# Side-chain requirements at a nanobody–phytocyanin interface

## The starting complex

The starting design is a 125-residue nanobody that lays its CDR3 along a strand of the target, a phytocyanin domain-containing protein from Oryzinae. All structures here are computed rather than measured, so every effect on binding is a prediction.

Target sequence: MGVMGWPNYKPFRAGDVLLFKYKAGQHNVVVMRDPVAYSLCRQFPPNATTYSSGDDRVTLAHGMTFFLCNVSDHCTNGMMMVVTAS

Starting nanobody: QVQLQESGGGLVQAGGSLRLSCAASGRTSIIIQAGWFRQAPGKEREFVATINLISGGTYYTDSVKGRFTISRDNAKNTVYLQMNSLKPDDTAVYYCAAVSYFILEEPEEDDFEYWGQGTQVTVSS

In silico complex, binder last:
Amino acid sequence: MGVMGWPNYKPFRAGDVLLFKYKAGQHNVVVMRDPVAYSLCRQFPPNATTYSSGDDRVTLAHGMTFFLCNVSDHCTNGMMMVVTAS
Amino acid sequence: QVQLQESGGGLVQAGGSLRLSCAASGRTSIIIQAGWFRQAPGKEREFVATINLISGGTYYTDSVKGRFTISRDNAKNTVYLQMNSLKPDDTAVYYCAAVSYFILEEPEEDDFEYWGQGTQVTVSS
């Protein structure tokens, strides 16, 4: 059965796992639930989790999850995204 | 199982424009990142452009910045490469590629899981 449409055709669900691949040391993945901290690129709440292995697996919780790279100027250059899981 | 089909290649004069399309079919909902590579005769396949299908974030190799634009149409399950100010050095077979994970740096050929058959772009002087 074919699936039509990009990302919105198979919406994410809580428990889905996102995989992030990169050379360790050149990026990281900062995961948080706070939209204000996310928009600032630099200031993270205590419950933010940082992954840096180069092969990170992040399990989605219900609702919005915010992702960014805080290395150098990567976040302000657009290395950031929001995922919503139901 | 994802299939990718490029189209829109052809012959164009230097300074001209061309738009490539990459239509995806099959289990397309698993695709997270898409991109374009190219291979000139006798050379290695090289990265051109990539797009994060979730965020819309784009990244380009230096030689095409300002001239090429990668974009997507989610309703049509299609990724585009708009090529402007074309040069003879842009002559190559252009390949669409896709993968089921996020790539946070300039992609390498080995990062991608799915590939199209390629479409020829020839830029004459």

Residues are numbered sequentially along each chain, without an antibody numbering scheme. The backbone of binder F102 hydrogen-bonds to target L19 and K21, while its ring rests against target L18, F20 and M81. Binder L104 continues the pairing with target K21, forms a backbone hydrogen bond to H27, and lies against F20, Y22 and H27. Around them, binder Y101 covers target L19 and K21, binder E105 reaches target Y22 and K23, and binder D111 forms a salt bridge with target K21.

CDR1, CDR2 and nearby framework residues meet a second patch, comprising target W6, P7, K10, F12 and M81. Each trial mutates the working design, the best nanobody so far.

## CDR3 and the two flanking loops

Once L104T is made in trial 1, the binder is predicted to grip the target more loosely than the starting design does. The model no longer places it reliably. Threonine is shorter, more polar and branched near the backbone, so it probably cannot cover target F20, Y22 and H27 as leucine does.

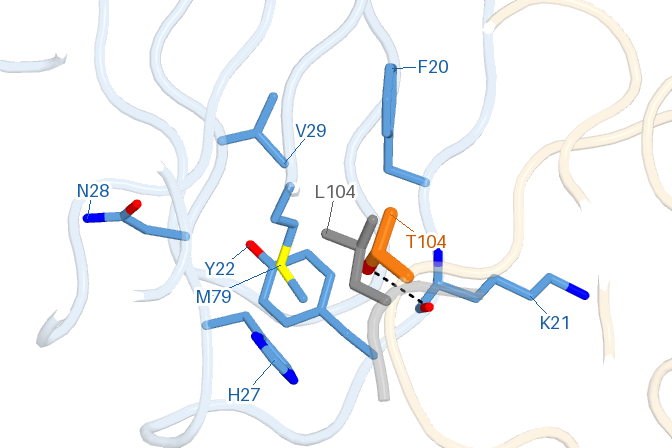
L104T near target F20, Y22 and H27, with the old side chain gray, the new one orange and target residues blue. Here and below, any dashes link polar atoms that lie close in one sampled model; the discussion ignores those that don't recur across predictions.

The computed verdict on trial 2, which combines S29Y, I54E, S55R and F102Q, is reduced binding. No dependable pose emerges. Binder I54 and F102 both lie against nonpolar surface that includes target M81, where glutamate and glutamine could be costly to bury. The larger side chains beside target K10 (position 29) and M80 and M81 (position 55) may also contribute.

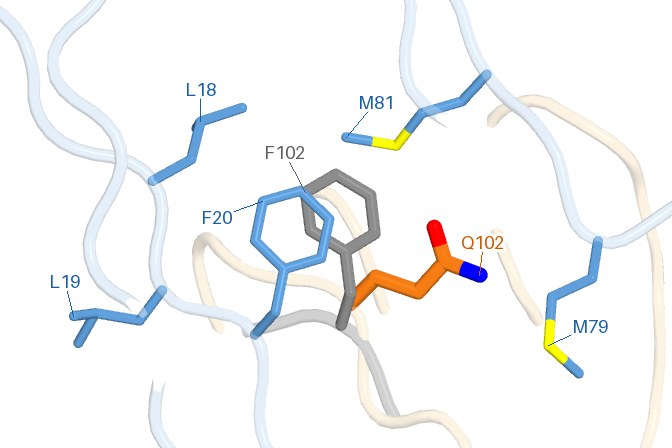
F102Q with target L18, L19, F20 and M81.

Trial 3 yields a binder with L53W and L104T, predicted to be weaker than the working design. Its placement is again uncertain. Tryptophan adds bulk where binder L53 meets target W6, but evidently does not offset the threonine, which is unfavorable alone.

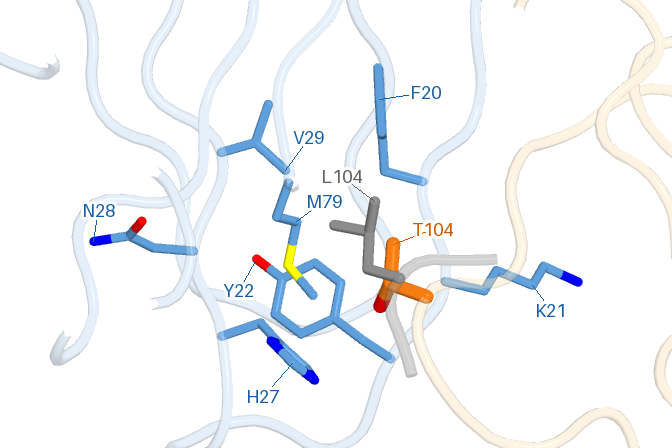
L104T with target F20, K21, Y22 and H27.

Trial 4 concerns I31L and E105D, and predicted binding improves greatly. Binder residue 31 leaves target W6 and only grazes Y9, a residue that binder I54 now also contacts. Aspartate at 105 keeps the contact with target Y22 and the hydrogen bond to the K23 backbone, while lying less closely against K23. A shorter acid may make that bond with less loss of flexibility, though neither mutation can be credited separately. Both enter the working design.

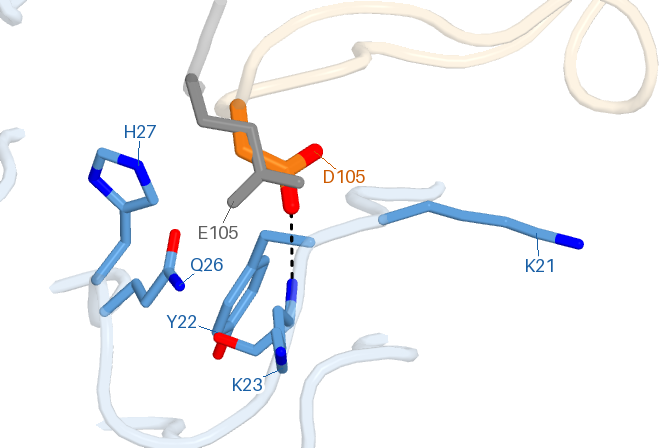
E105D with target Y22, K23 and H27.

The expected outcome of I54K and Y101K in trial 5 is a large loss of binding. Lysine at 54 retains target F12 but gives up Y9 and M81. Lysine at 101 still lies along target L19 and K21, bringing like charges together. Either change could be responsible, and a regained salt bridge between binder D111 and target K21 does not compensate.

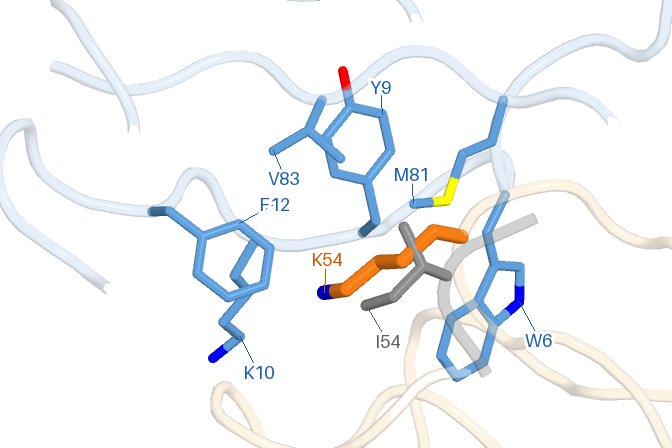
I54K with target Y9, F12 and M81.

## The surface around target F20 and M81

Against the working design, N52R with L104I in trial 6 is computed to be far worse. The complex cannot be modeled with confidence. Arginine introduces a long, charged chain where binder N52 just brushes target M81. Isoleucine preserves leucine's size and hydrophobicity but moves the branch toward the backbone, which may fit poorly against target F20, Y22 and H27.

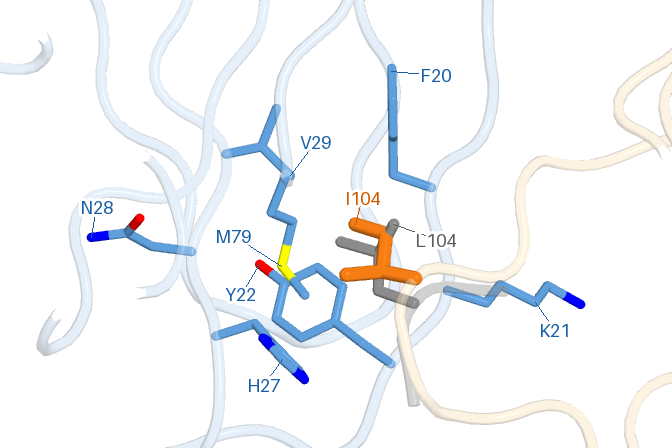
L104I with target F20, Y22 and H27.

With F102L and L104A in trial 7, the binder is expected to hold the target much more loosely. Leucine at 102 keeps its backbone pairing but loses target L18. Alanine at 104 remains paired with target K21, yet loses both F20 and the hydrogen bond to H27, and binder S55 withdraws from target M81. Backbone pairing alone appears insufficient.

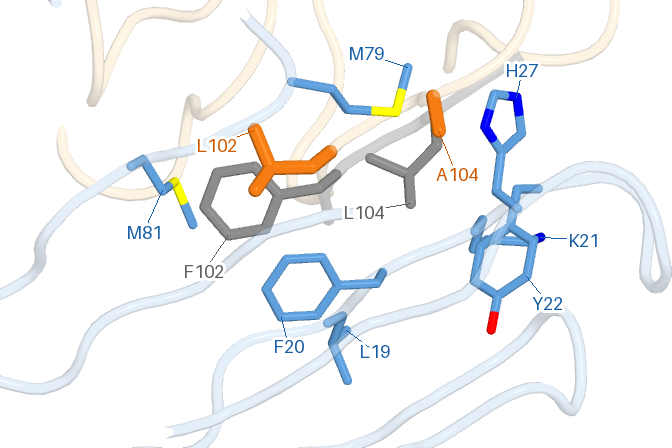
L104A and F102L with target L19, F20, K21 and H27.

For S55A and L104Y in trial 8, the predicted verdict is sharply reduced binding. Alanine at 55 contacts target M81 as serine does. Tyrosine at 104 meets target F20, Y22 and H27 and extends to M79, but the backbone hydrogen bonds to K21 and H27 disappear. The ring may be too large to let the backbone approach, although it is not tested alone.

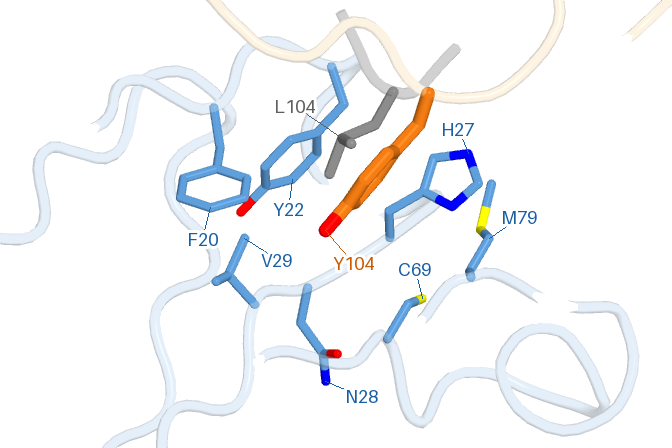
L104Y with target F20, Y22, H27 and M79.

The binder with I54V, in trial 9, is predicted to be stronger than the working design. Valine stays against target F12 and relinquishes Y9 and M81. Fewer contacts do not explain a gain, though a smaller nonpolar side chain might let CDR2 settle more easily. I54V is carried forward.

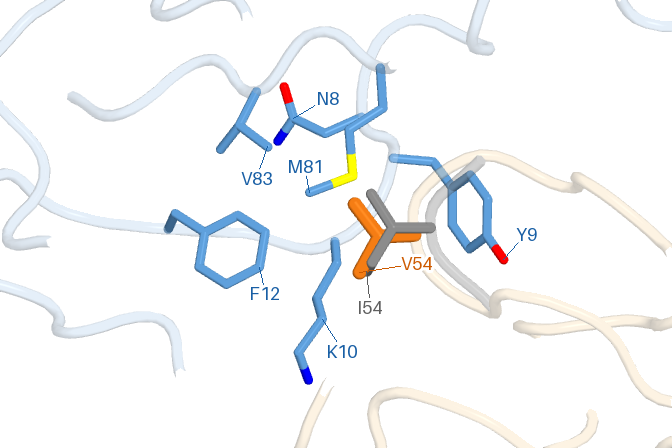
I54V with target Y9, F12 and M81.

Trial 10 examines F102L alone, and modeled binding holds about level. Leucine loses target L18 but preserves contact with F20 and M81 and the pairing with L19 and K21. An aromatic ring therefore seems dispensable, which points to L104A as the main liability in trial 7. The working design keeps F102.

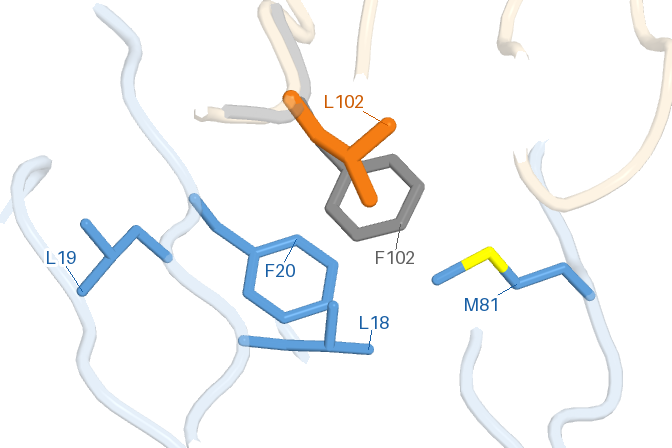
F102L with target L18, L19, F20 and M81.

## The rim of the interface

The computed outcome of E113D in trial 11 is essentially no change in binding. Neither acid at this CDR3 position makes lasting contact with the target. Elsewhere, binder V54 gains target K10 and binder D105 loses some contact with target K23. The mutation is not retained.

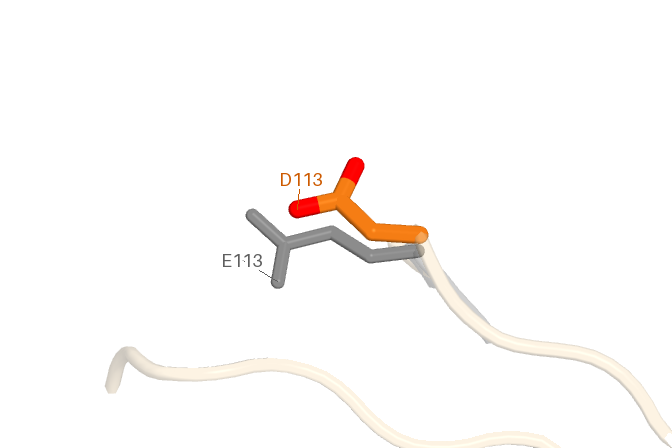
E113D, with no target residue close enough to be drawn.

Relative to the working design, L31G, V54L, S55G and E108R in trial 12 are predicted to bind far worse. The pose shifts. Leucine at 54 still meets target F12, but binder position 55 loses target M81, positions 31 and 108 lose their light contacts with target K10 and K23, and binder S29 loses a backbone hydrogen bond to target K10. The glycines may loosen CDR1 and CDR2, while arginine is a poor electrostatic partner for a lysine.

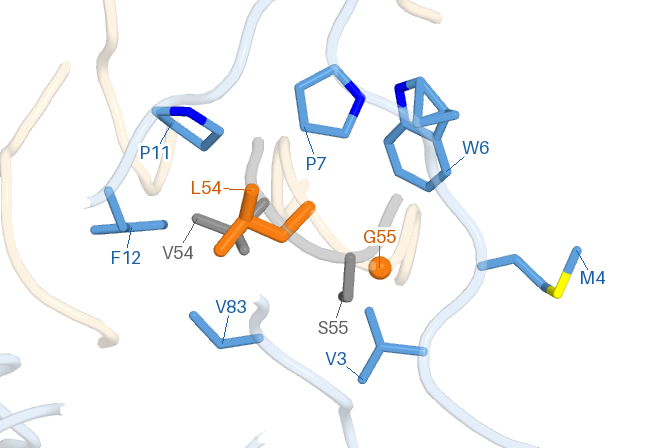
V54L and S55G with target W6, P7, F12 and V83.

Once I32A, A34M, G57Y and Y101I are made in trial 13, the binder is expected to grip more tightly. Tyrosine at 57 reaches target G78 and M79, which glycine leaves untouched. Isoleucine at 101 preserves contact with target L19 and K21. Alanine at 32 skims target K10 but no longer F12, and position 34 stays clear of the target. Binder V54 also gains target M81, and the salt bridge from binder D111 to target K21 returns. The added nonpolar contact is a plausible cause, without any one mutation being isolated. All four join the working design.

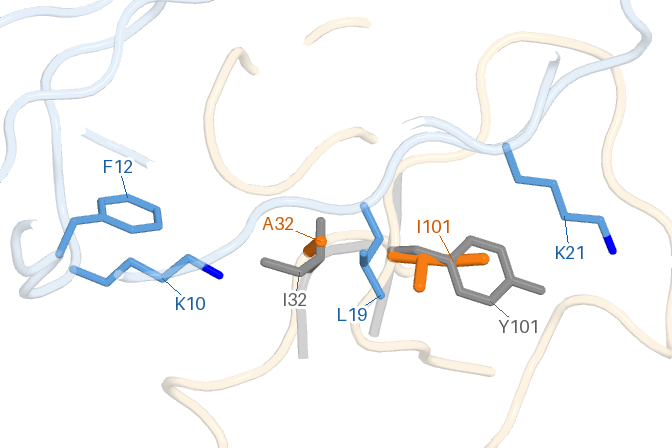
Y101I and I32A with target K10, F12, L19 and K21.

## CDR3 along target K21 to H27

In trial 14 the mutation is I103P, and predicted binding worsens greatly. Both side chains only brush target K21, and binder L53 and N74 even gain contact with target W6, so the contacts do not explain the loss. Proline restricts the backbone and may strain the segment between binder F102 and L104, both of which pair with the target.

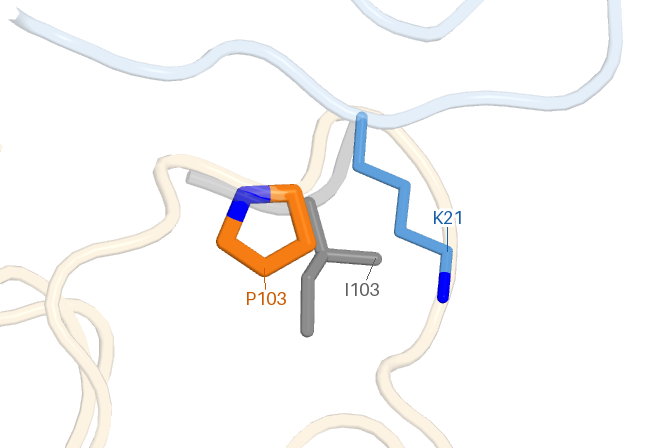
I103P beside target K21.

The modeled outcome of I101Y and D105E in trial 15 is a loss of binding. Tyrosine again covers target L19 and K21. Glutamate keeps target Y22 and the hydrogen bond to the K23 backbone, but trades contact with H27 for K23. Binder D111 loses its salt bridge to target K21. The more compact pair seems to fit better, although the two reversions cannot be separated.

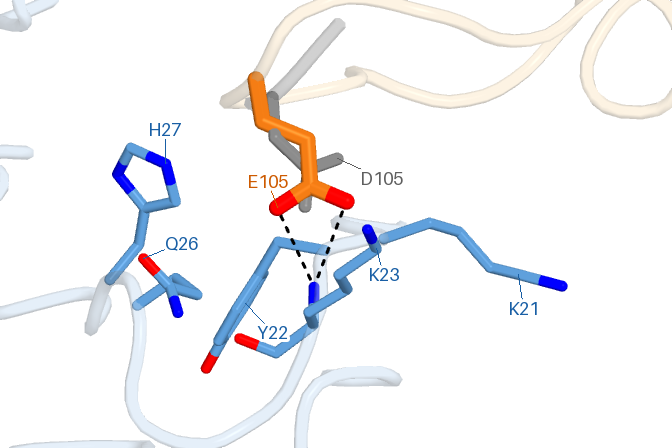
D105E with target Y22, K23 and H27.

Compared with the working design, I30S, L31I, L104F and D105W in trial 16 are computed to be far worse. The binder adopts a different pose. Phenylalanine at 104 takes the site formerly held by binder F102, pairing with target L19 and K21. Tryptophan at 105 spreads over target F20, Y22, V29, F67, L68, C69 and M79 and hydrogen-bonds to the N28 backbone. Binder residues 30 and 31 both leave target K10. The large rings may push CDR3 out of register, and their extensive contacts do not make up the difference.

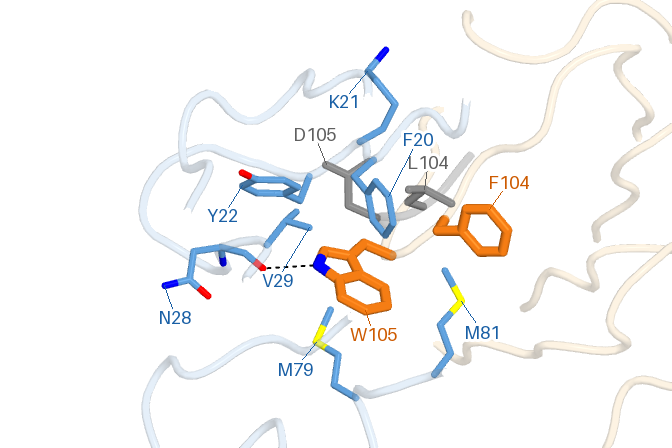
D105W and L104F with target F20, K21, Y22 and M79, the old binder laid onto the new pose.

With L31I, Y57S, S100E and I101Y in trial 17, the predicted grip on the target is looser. The pose shifts, and binder residue 31 loses its backbone hydrogen bond to target K10. Serine at 57 only grazes target G78 and no longer reaches M79, while glutamate at 100 brushes target L19. Tyrosine at 101 keeps target L19 and K21, but the salt bridge from binder D111 is lost. Several of these losses may add together.

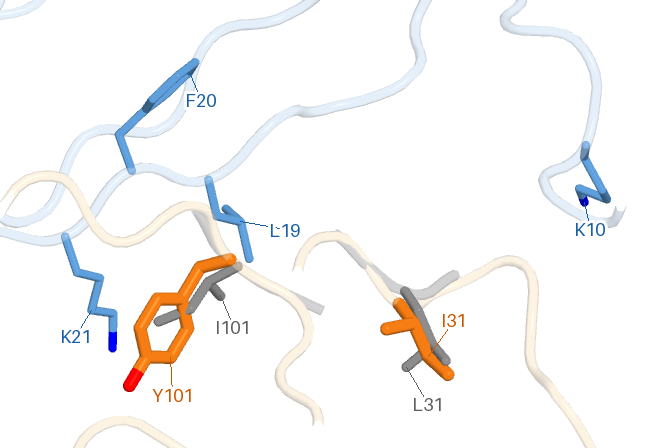
I101Y and L31I with target K10, L19 and K21.

## The assembled interface

The best design overall is that of trial 13, which carries I31L, I32A, A34M, I54V, G57Y, Y101I and E105D. It is predicted to bind far better than the starting design, with a confidently modeled interface.

Final nanobody: QVQLQESGGGLVQAGGSLRLSCAASGRTSILAQMGWFRQAPGKEREFVATINLVSGYTYYTDSVKGRFTISRDNAKNTVYLQMNSLKPDDTAVYYCAAVSIFILDEPEEDDFEYWGQGTQVTVSS

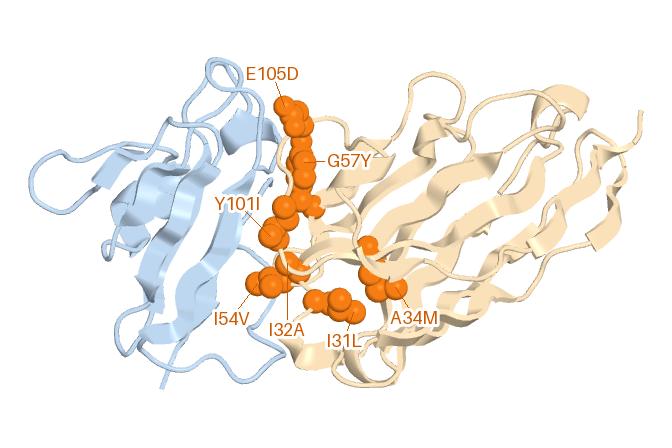
The whole final complex, with the target pale blue, the binder pale orange and side chains that differ from the start as orange spheres.

The predictions favor a CDR3 whose backbone pairs with target L19 and K21 through binder positions 102 and 104. Position 102 needs a substantial hydrophobic side chain against target F20 and M81, either phenylalanine or leucine. Position 104 appears stricter, since every design replacing its leucine fares worse, though only threonine is tested alone.

Around this core, the favored combination has isoleucine at binder 101 over target L19 and K21, aspartate at 105 bonding to the target K23 backbone, and aspartate at 111 opposite target K21. In CDR2, it has valine at 54 against target F12 and M81, serine at 55 beside M81, and tyrosine at 57 over G78 and M79. Leucine at binder 31 accompanies a backbone hydrogen bond to target K10.

The predictions argue against proline at binder 103 and, less directly, against charge at 54, glutamine at 102, glycines at 31 and 55, and large rings at 104 and 105. They favor side chains that cover the target's nonpolar surface while leaving the backbone pairing undisturbed.